Designing an antibody against ribosomal protein bS16

The target is small ribosomal subunit protein bS16 from Candidatus Tagabacteria: MLKIRLQRVGRSKDPSFRLILTDSRKPPRSGKRLELLGSYDARRGSPQFKTERIKHWLSKGAQTSETANNLLVDAKIIEGKKKKVR

The starting antibody Fv, numbered sequentially along each chain, is: VH: QVHLVQSGAEVKEPGSSVTVSCKASGGTLEYVEISWVRQAPGQGLEWMGGIYLDDGHQTSAQRFQGRVTFTADESTTTVYMDLSSLRSDDTAVYYCARTGDDDDDDDDGDYLNALASWGQGTLVTVSS VL: EIVMTQSPATLSLSSGERATLSCRASRSVAIMLAWYQQKPGQAPRLLIYDASKRLTGFSARFAGSGSGTEFTLTISSLQSEDSAIYYCQQGFPVNNITFGQGTKVEIK

A model of the two together, with the target as the first chain:
């Protein structure tokens, strides 16, 4: 199953994120990272997303994590309601 | 391993166009952008843009918009860079390059945002 | 556009010395920074990705560090085969790759 999720990068006091395409059947620690779909720095800027690649994978049935869904809704790449993030 | 093989050197007249091909083999090609980077003699590296082989989606750097077009032929695993309205300052070596496959078990790192494989380069000389 | 600035432009050192190359980004790129080595007549080679992850095939003498806007490449004991131009590269805006202008490392 293909999944679009955030990958944390950077220091814990200054985190940044990648939006990545993964295969959820990979072992947890290794997580097969198939494609870089975007970058996001919560402190300093707008997300930078590869909109057409994201839409391509969504059309192929890729699923989103709750946090990824909310970022994509905020970026107006998908429609829908934001989800609670635990 | 991924191998990128480019077409041969070209000499062009000002105002003409050039097409450089880049044939990819080996590795997984479904998820990667093939980037184009040029280097004028004695100068640094300049990213021109890129294209995804599987769906043909492309981007180009602002300074080349309107002059550069990328195309992809998935059946031959080949991408093409077309640069139009050539000028003498377009004389450069043109490289294709791509990100690496993620075959590492390390969660913190991958080659997805770095150009791990490069073609041999194609010299394009624009006569004055 | 994120501007990458490298210093110094040229670094001339004796064999065995420690080389320190700097790369500064005009805004934060987190750890999404790569270093490349390029020798005359050759394509660039990826040396370091994610600021500090060295590719196999390069000696442990090469070390990358930094995050945010300030990054460093260190060569702990410079050898003749390390003579090359080194470029840093960011890809934080995923469709807007930029390179630094390069630092030439040479042996006196």

Every structure and binding effect here is a model's presumably reasonable guess, and none has been measured.

Round 1. What do heavy-chain Asp102Glu and light-chain Met32Tyr do to the starting template? Prediction: binding is weaker. Asp102 grazes target Lys32 and Arg33, while Met32 rests against target Arg18 and Ser39. Both replacements are larger and may crowd their sites, but the variant has no reliable placement to show this.

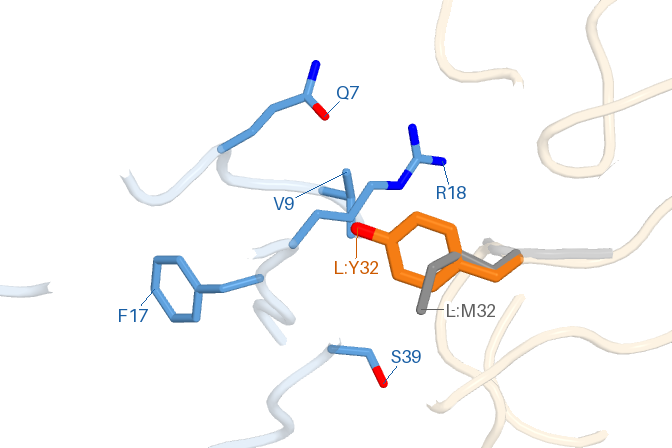
Light-chain Met32Tyr, overlaid on the template's pose near target Arg18 and Ser39, with the old side chain gray, the new orange and the target blue. Here and below, any dashes link polar atoms that lie close in one sampled model; the text follows the consensus of the predictions, so the two can differ.

Round 2. How do heavy-chain Tyr52Asn and light-chain Asp50Thr fare? Prediction: affinity falls sharply, with no convincing complex. Tyr52 hydrogen-bonds to target Lys50 and leans on Arg53; Asp50 forms a salt bridge with target Arg18. Losing either the ring or the charge could be responsible.

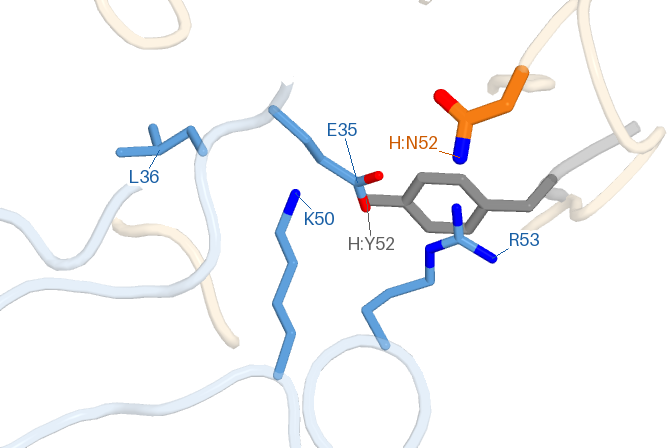
Heavy-chain Tyr52Asn near target Lys50 and Arg53.

Round 3. What follows from light-chain Phe92Gln, in CDR-L3? Prediction: binding is about the same, so the template stays. The ring's packing on target Ser39 and Tyr40 gives way to a hydrogen bond with Ser39, and light-chain Asn95 gains one with target Gln48. These polar contacts may offset the lost packing.

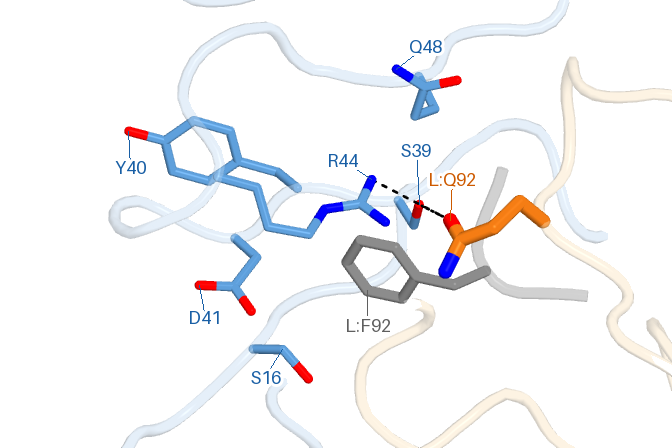
Light-chain Phe92Gln near target Ser39, Tyr40 and Gln48.

Round 4. What about light-chain Ala30Val with Phe92His? Prediction: binding is much weaker, and the pose is uncertain. Ala30 only brushes target Ser16, while Phe92 lies against target Ser39 and Tyr40. Branched valine or the more polar ring may fit poorly; their effects cannot be separated.

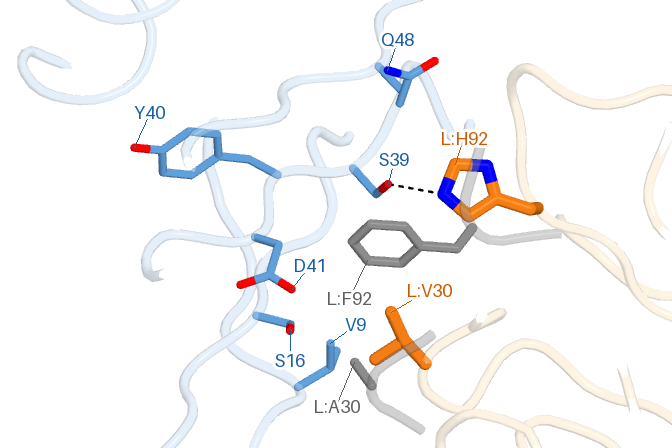
Light-chain Ala30Val and Phe92His near target Ser16, Ser39 and Tyr40.

Round 5. How does affinity respond to light-chain Asp50Trp and Val94Trp? Prediction: it drops steeply, leaving no dependable pose. Asp50 pairs with target Arg18, and Val94 nestles against target Leu36, Gly38 and Lys50. The tryptophans remove a charge and add considerable bulk, either of which could hurt.

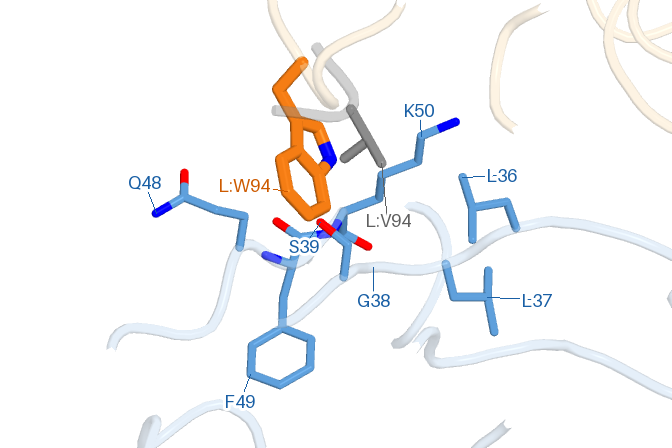
Light-chain Val94Trp near target Leu36, Gly38 and Lys50.

Round 6. What does heavy-chain Asp54Trp do in CDR-H2? Prediction: binding becomes far weaker. Aspartate makes a salt bridge to Arg53 on a target helix, which a neutral indole cannot reproduce. With no trustworthy pose, lost charge and added bulk both remain plausible causes.

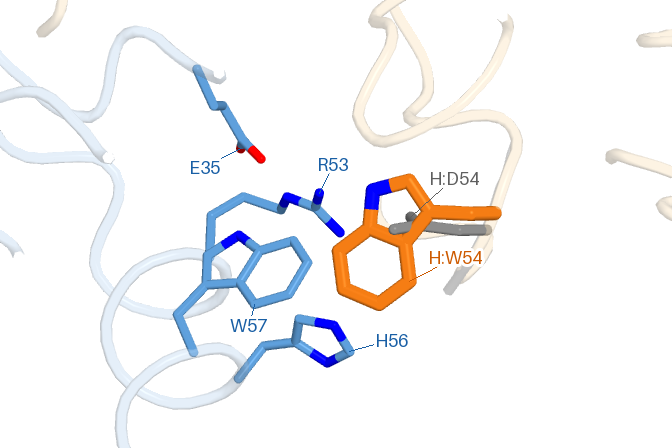
Heavy-chain Asp54Trp, overlaid on the template's pose near target Arg53 and Trp57.

Round 7. What happens with heavy-chain Tyr52Asn alone? Prediction: affinity falls heavily, and the antibody finds no clear position. This mutation is enough for a loss like that in round 2. Asparagine is probably too short both to reach target Lys50 and to cover Arg53.

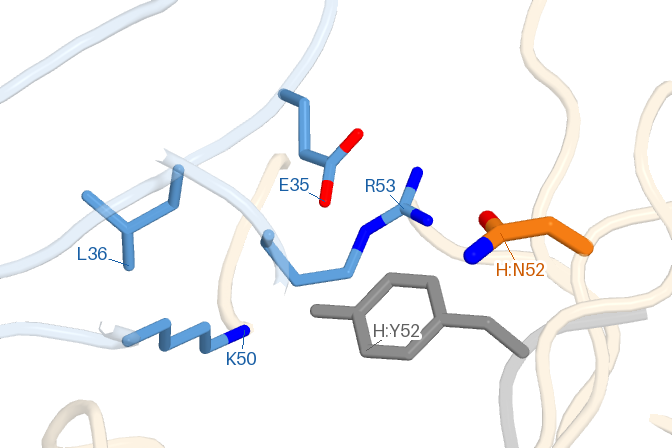
Heavy-chain Tyr52Asn beside target Glu35, Lys50 and Arg53.

Round 8. And light-chain Asp50Asn, in CDR-L2? Prediction: binding is much weaker, without a credible pose. Asparagine keeps nearly the same shape but lacks the charge that pairs with target Arg18. That salt bridge therefore seems important, consistent with the threonine and tryptophan variants.

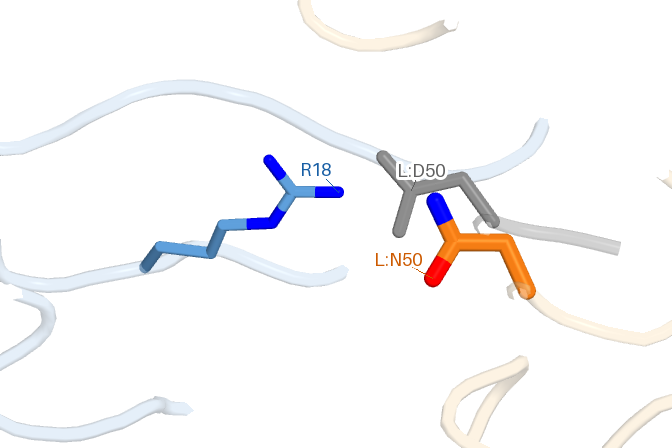
Light-chain Asp50Asn near target Arg18.

Round 9. What comes of heavy-chain Leu112Tyr, in CDR-H3? Prediction: affinity is essentially unchanged, and the template stays. Leucine sits against target Arg33 and Glu35; tyrosine instead meets Arg18 and Leu36 and hydrogen-bonds to Gln7. The exchange appears roughly even.

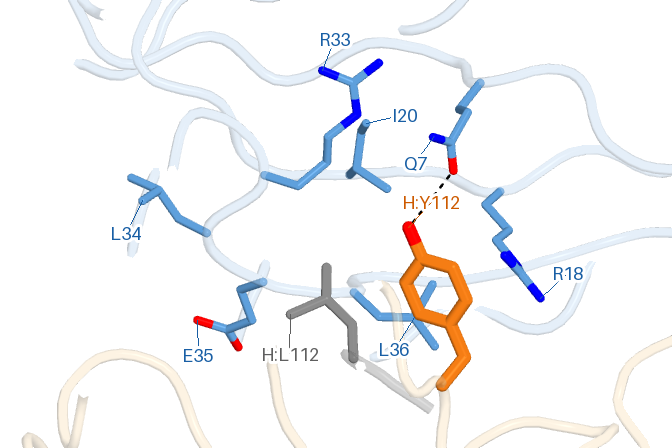
Heavy-chain Leu112Tyr near target Gln7, Arg18, Arg33 and Leu36.

Round 10. How do heavy-chain Leu112Ala and light-chain Ala30Ser fare? Prediction: binding is stronger, and both enter the template. Alanine gives up leucine's packing and only skims target Arg18, Arg33 and Leu36. Serine's hydroxyl turns a faint contact with target Ser16 into a hydrogen bond, while light-chain Ile31 loses target Val9. The new bond or the freed space may help, but neither mutation is tested alone.

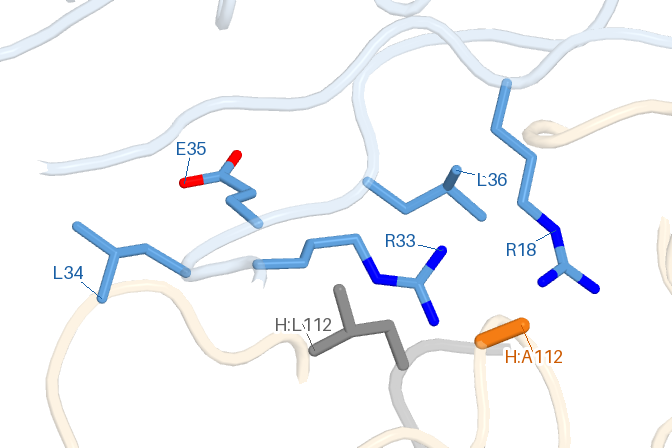
Heavy-chain Leu112Ala near target Arg18, Arg33 and Leu36.

Round 11. What is the effect of heavy-chain Tyr52Phe? Prediction: affinity plunges, and no firm pose emerges. The template's tyrosine lies against target Glu35 and Arg53 and hydrogen-bonds to Lys50. Phenylalanine removes only the hydroxyl, so, taken with round 7, this suggests a need for a polar group at tyrosine's full reach.

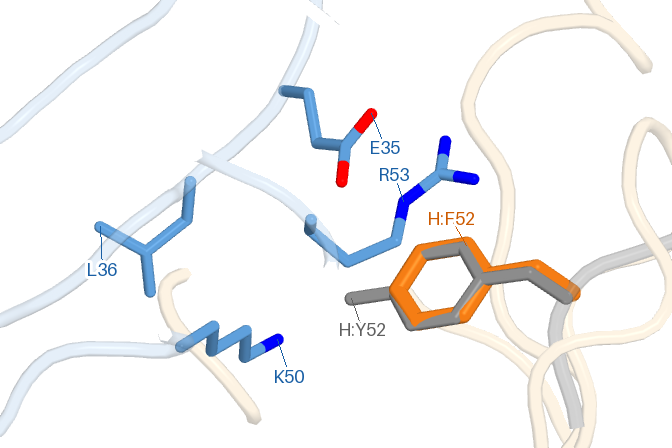
Heavy-chain Tyr52Phe near target Glu35, Lys50 and Arg53.

Round 12. Where does heavy-chain Asp54Gly lead? Prediction: to far weaker binding and an unresolved complex. Glycine cannot crowd the site, yet like tryptophan it cannot form the salt bridge to target Arg53. The missing carboxylate is the likeliest shared cause.

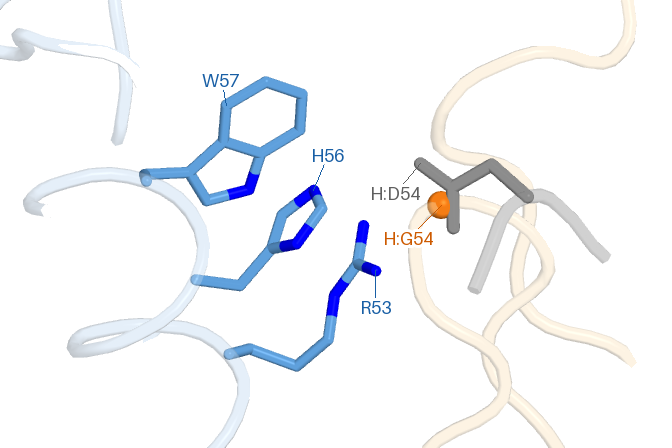
Heavy-chain Asp54Gly, overlaid on the template's pose near target Arg53.

Round 13. What does heavy-chain Asp101Ile do in CDR-H3? Prediction: affinity rises, and the template takes the mutation. Neither residue touches the target consistently, but heavy-chain Tyr111 now meets target Ile20 and heavy-chain Asn113 meets target Leu36. The effect looks indirect: removing one charge from an aspartate-rich loop may let it settle differently.

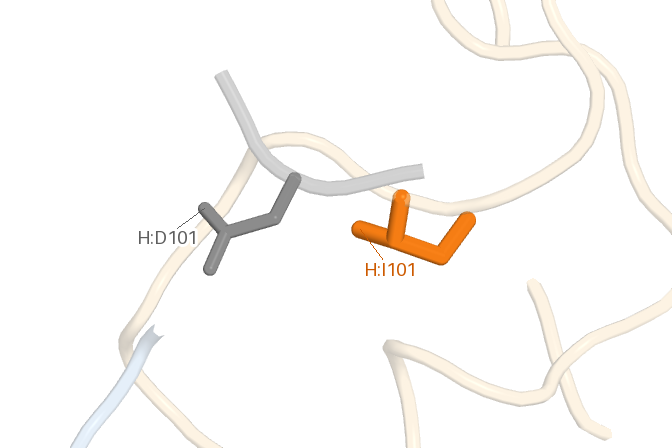
Heavy-chain Asp101Ile, with the earlier antibody overlaid on the new pose and no target residue close enough to draw.

Round 14. What about light-chain Ser30Gln with Val94Tyr? Prediction: binding weakens greatly, and the placement is unreliable. Ser30 hydrogen-bonds to target Ser16. Val94 fits among target Leu36, Gly38, Gln48, Phe49 and Lys50, its backbone bonding to Lys50. As in round 5, an aromatic ring may overfill this site, though the accompanying mutation could be responsible each time.

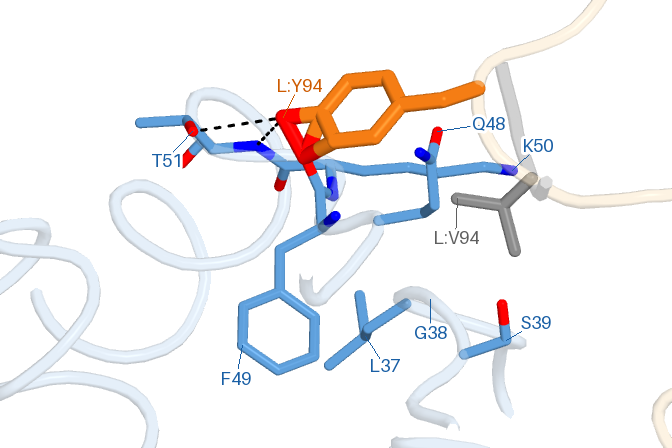
Light-chain Val94Tyr near target Gly38, Gln48, Phe49 and Lys50.

Round 15. How does heavy-chain Asp110Arg, in CDR-H3, affect things? Prediction: binding is stronger, making this the template. Asp110 by now rests on target Arg33 without a salt bridge; the longer arginine also reaches Leu34. Heavy-chain Asp108 gains a salt bridge to target Arg33, and heavy-chain Tyr111 hydrogen-bonds to the target's Leu21 backbone, while light-chain Ile31 leaves target Gly10. A rearranged loop may explain why a positive charge is accommodated beside an arginine.

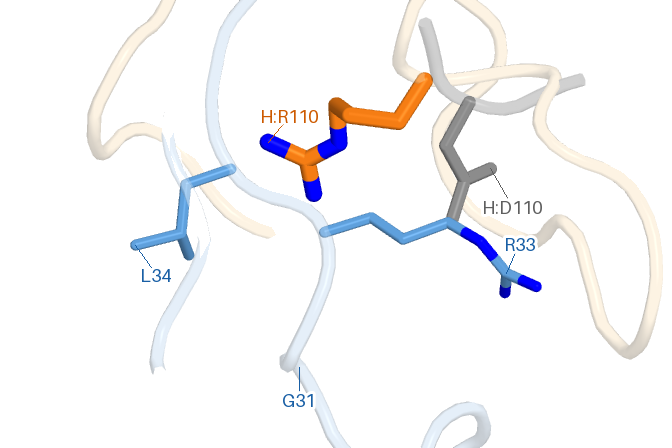
Heavy-chain Asp110Arg near target Arg33 and Leu34.

Round 16. What results from light-chain Phe92Ser? Prediction: affinity falls a long way. Phenylalanine covers target Ser39 and Tyr40, with a backbone hydrogen bond to Ser39; serine merely grazes Gln48. Some contacts form elsewhere, but heavy-chain Tyr52, Asp55 and Asn113 lose packing on target Lys50, Arg53 and Leu36, respectively. Unlike glutamine, serine is probably too short to stand in for the ring.

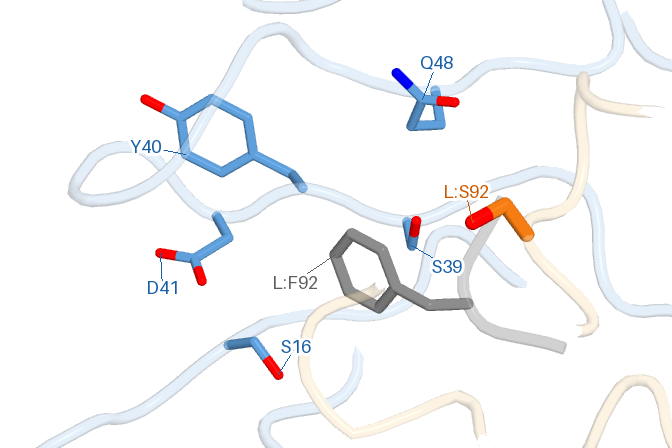
Light-chain Phe92Ser near target Ser39, Tyr40 and Gln48.

Round 17. What do heavy-chain His57Ile and light-chain Pro93Phe do? Prediction: affinity rises, and both are kept. Histidine contacts target Glu52, whereas isoleucine spans Glu52 and Arg53, perhaps using their nonpolar stems. Phenylalanine, like proline, rests on target Gln48. Heavy-chain Asp55 gains packing and a hydrogen bond with target His56, and light-chain Ser28 reaches target Arg44, although light-chain Val94 loses target Leu36 and its backbone bond to Lys50. Credit cannot be divided between the mutations.

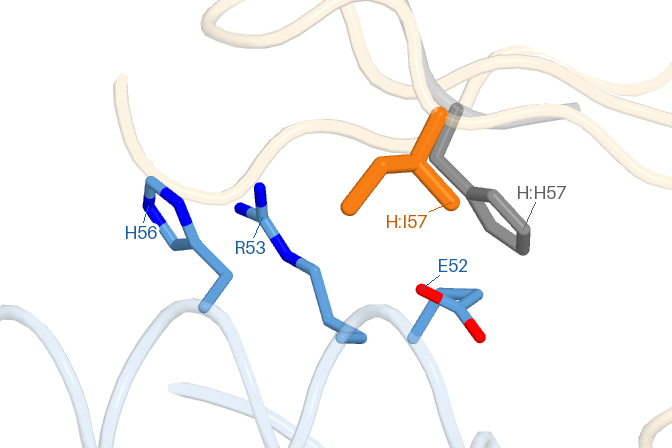
Heavy-chain His57Ile near target Glu52, Arg53 and His56.

The best design carries heavy-chain His57Ile, Asp101Ile, Asp110Arg and Leu112Ala with light-chain Ala30Ser and Pro93Phe. Its interface is confidently modelled, and its predicted binding is far stronger than the starting antibody's.

Its sequence is: VH: QVHLVQSGAEVKEPGSSVTVSCKASGGTLEYVEISWVRQAPGQGLEWMGGIYLDDGIQTSAQRFQGRVTFTADESTTTVYMDLSSLRSDDTAVYYCARTGIDDDDDDDGRYANALASWGQGTLVTVSS VL: EIVMTQSPATLSLSSGERATLSCRASRSVSIMLAWYQQKPGQAPRLLIYDASKRLTGFSARFAGSGSGTEFTLTISSLQSEDSAIYYCQQGFFVNNITFGQGTKVEIK

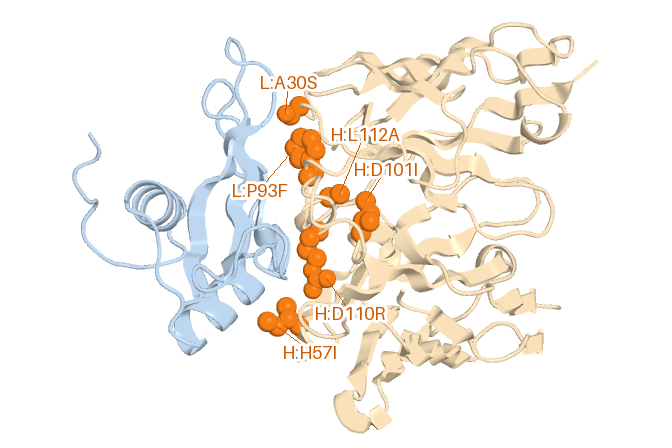
The final complex, with the target pale blue, the antibody pale orange and mutated side chains as orange spheres.

What does this target want? The predictions favor aspartates at heavy-chain 54 and light-chain 50, facing target Arg53 and Arg18, and tyrosine at heavy-chain 52, reaching target Lys50. Light-chain 92 suits phenylalanine or glutamine against target Ser39. Heavy-chain Tyr31 on target Leu21, Leu34 and Trp57, and heavy-chain Glu33 paired with target Lys50, also support the modelled interface but go untested.

In CDR-H3, the predictions favor isoleucine at 101 and arginine at 110, so acidity is not useful everywhere. Heavy-chain Ala112 with light-chain Ser30, and heavy-chain Ile57 with light-chain Phe93, are favored only as pairs. The modelling argues against neutralizing the two key aspartates, removing the heavy-chain Tyr52 hydroxyl or shrinking light-chain 92 to serine, and, less certainly, against large side chains at light-chain 94.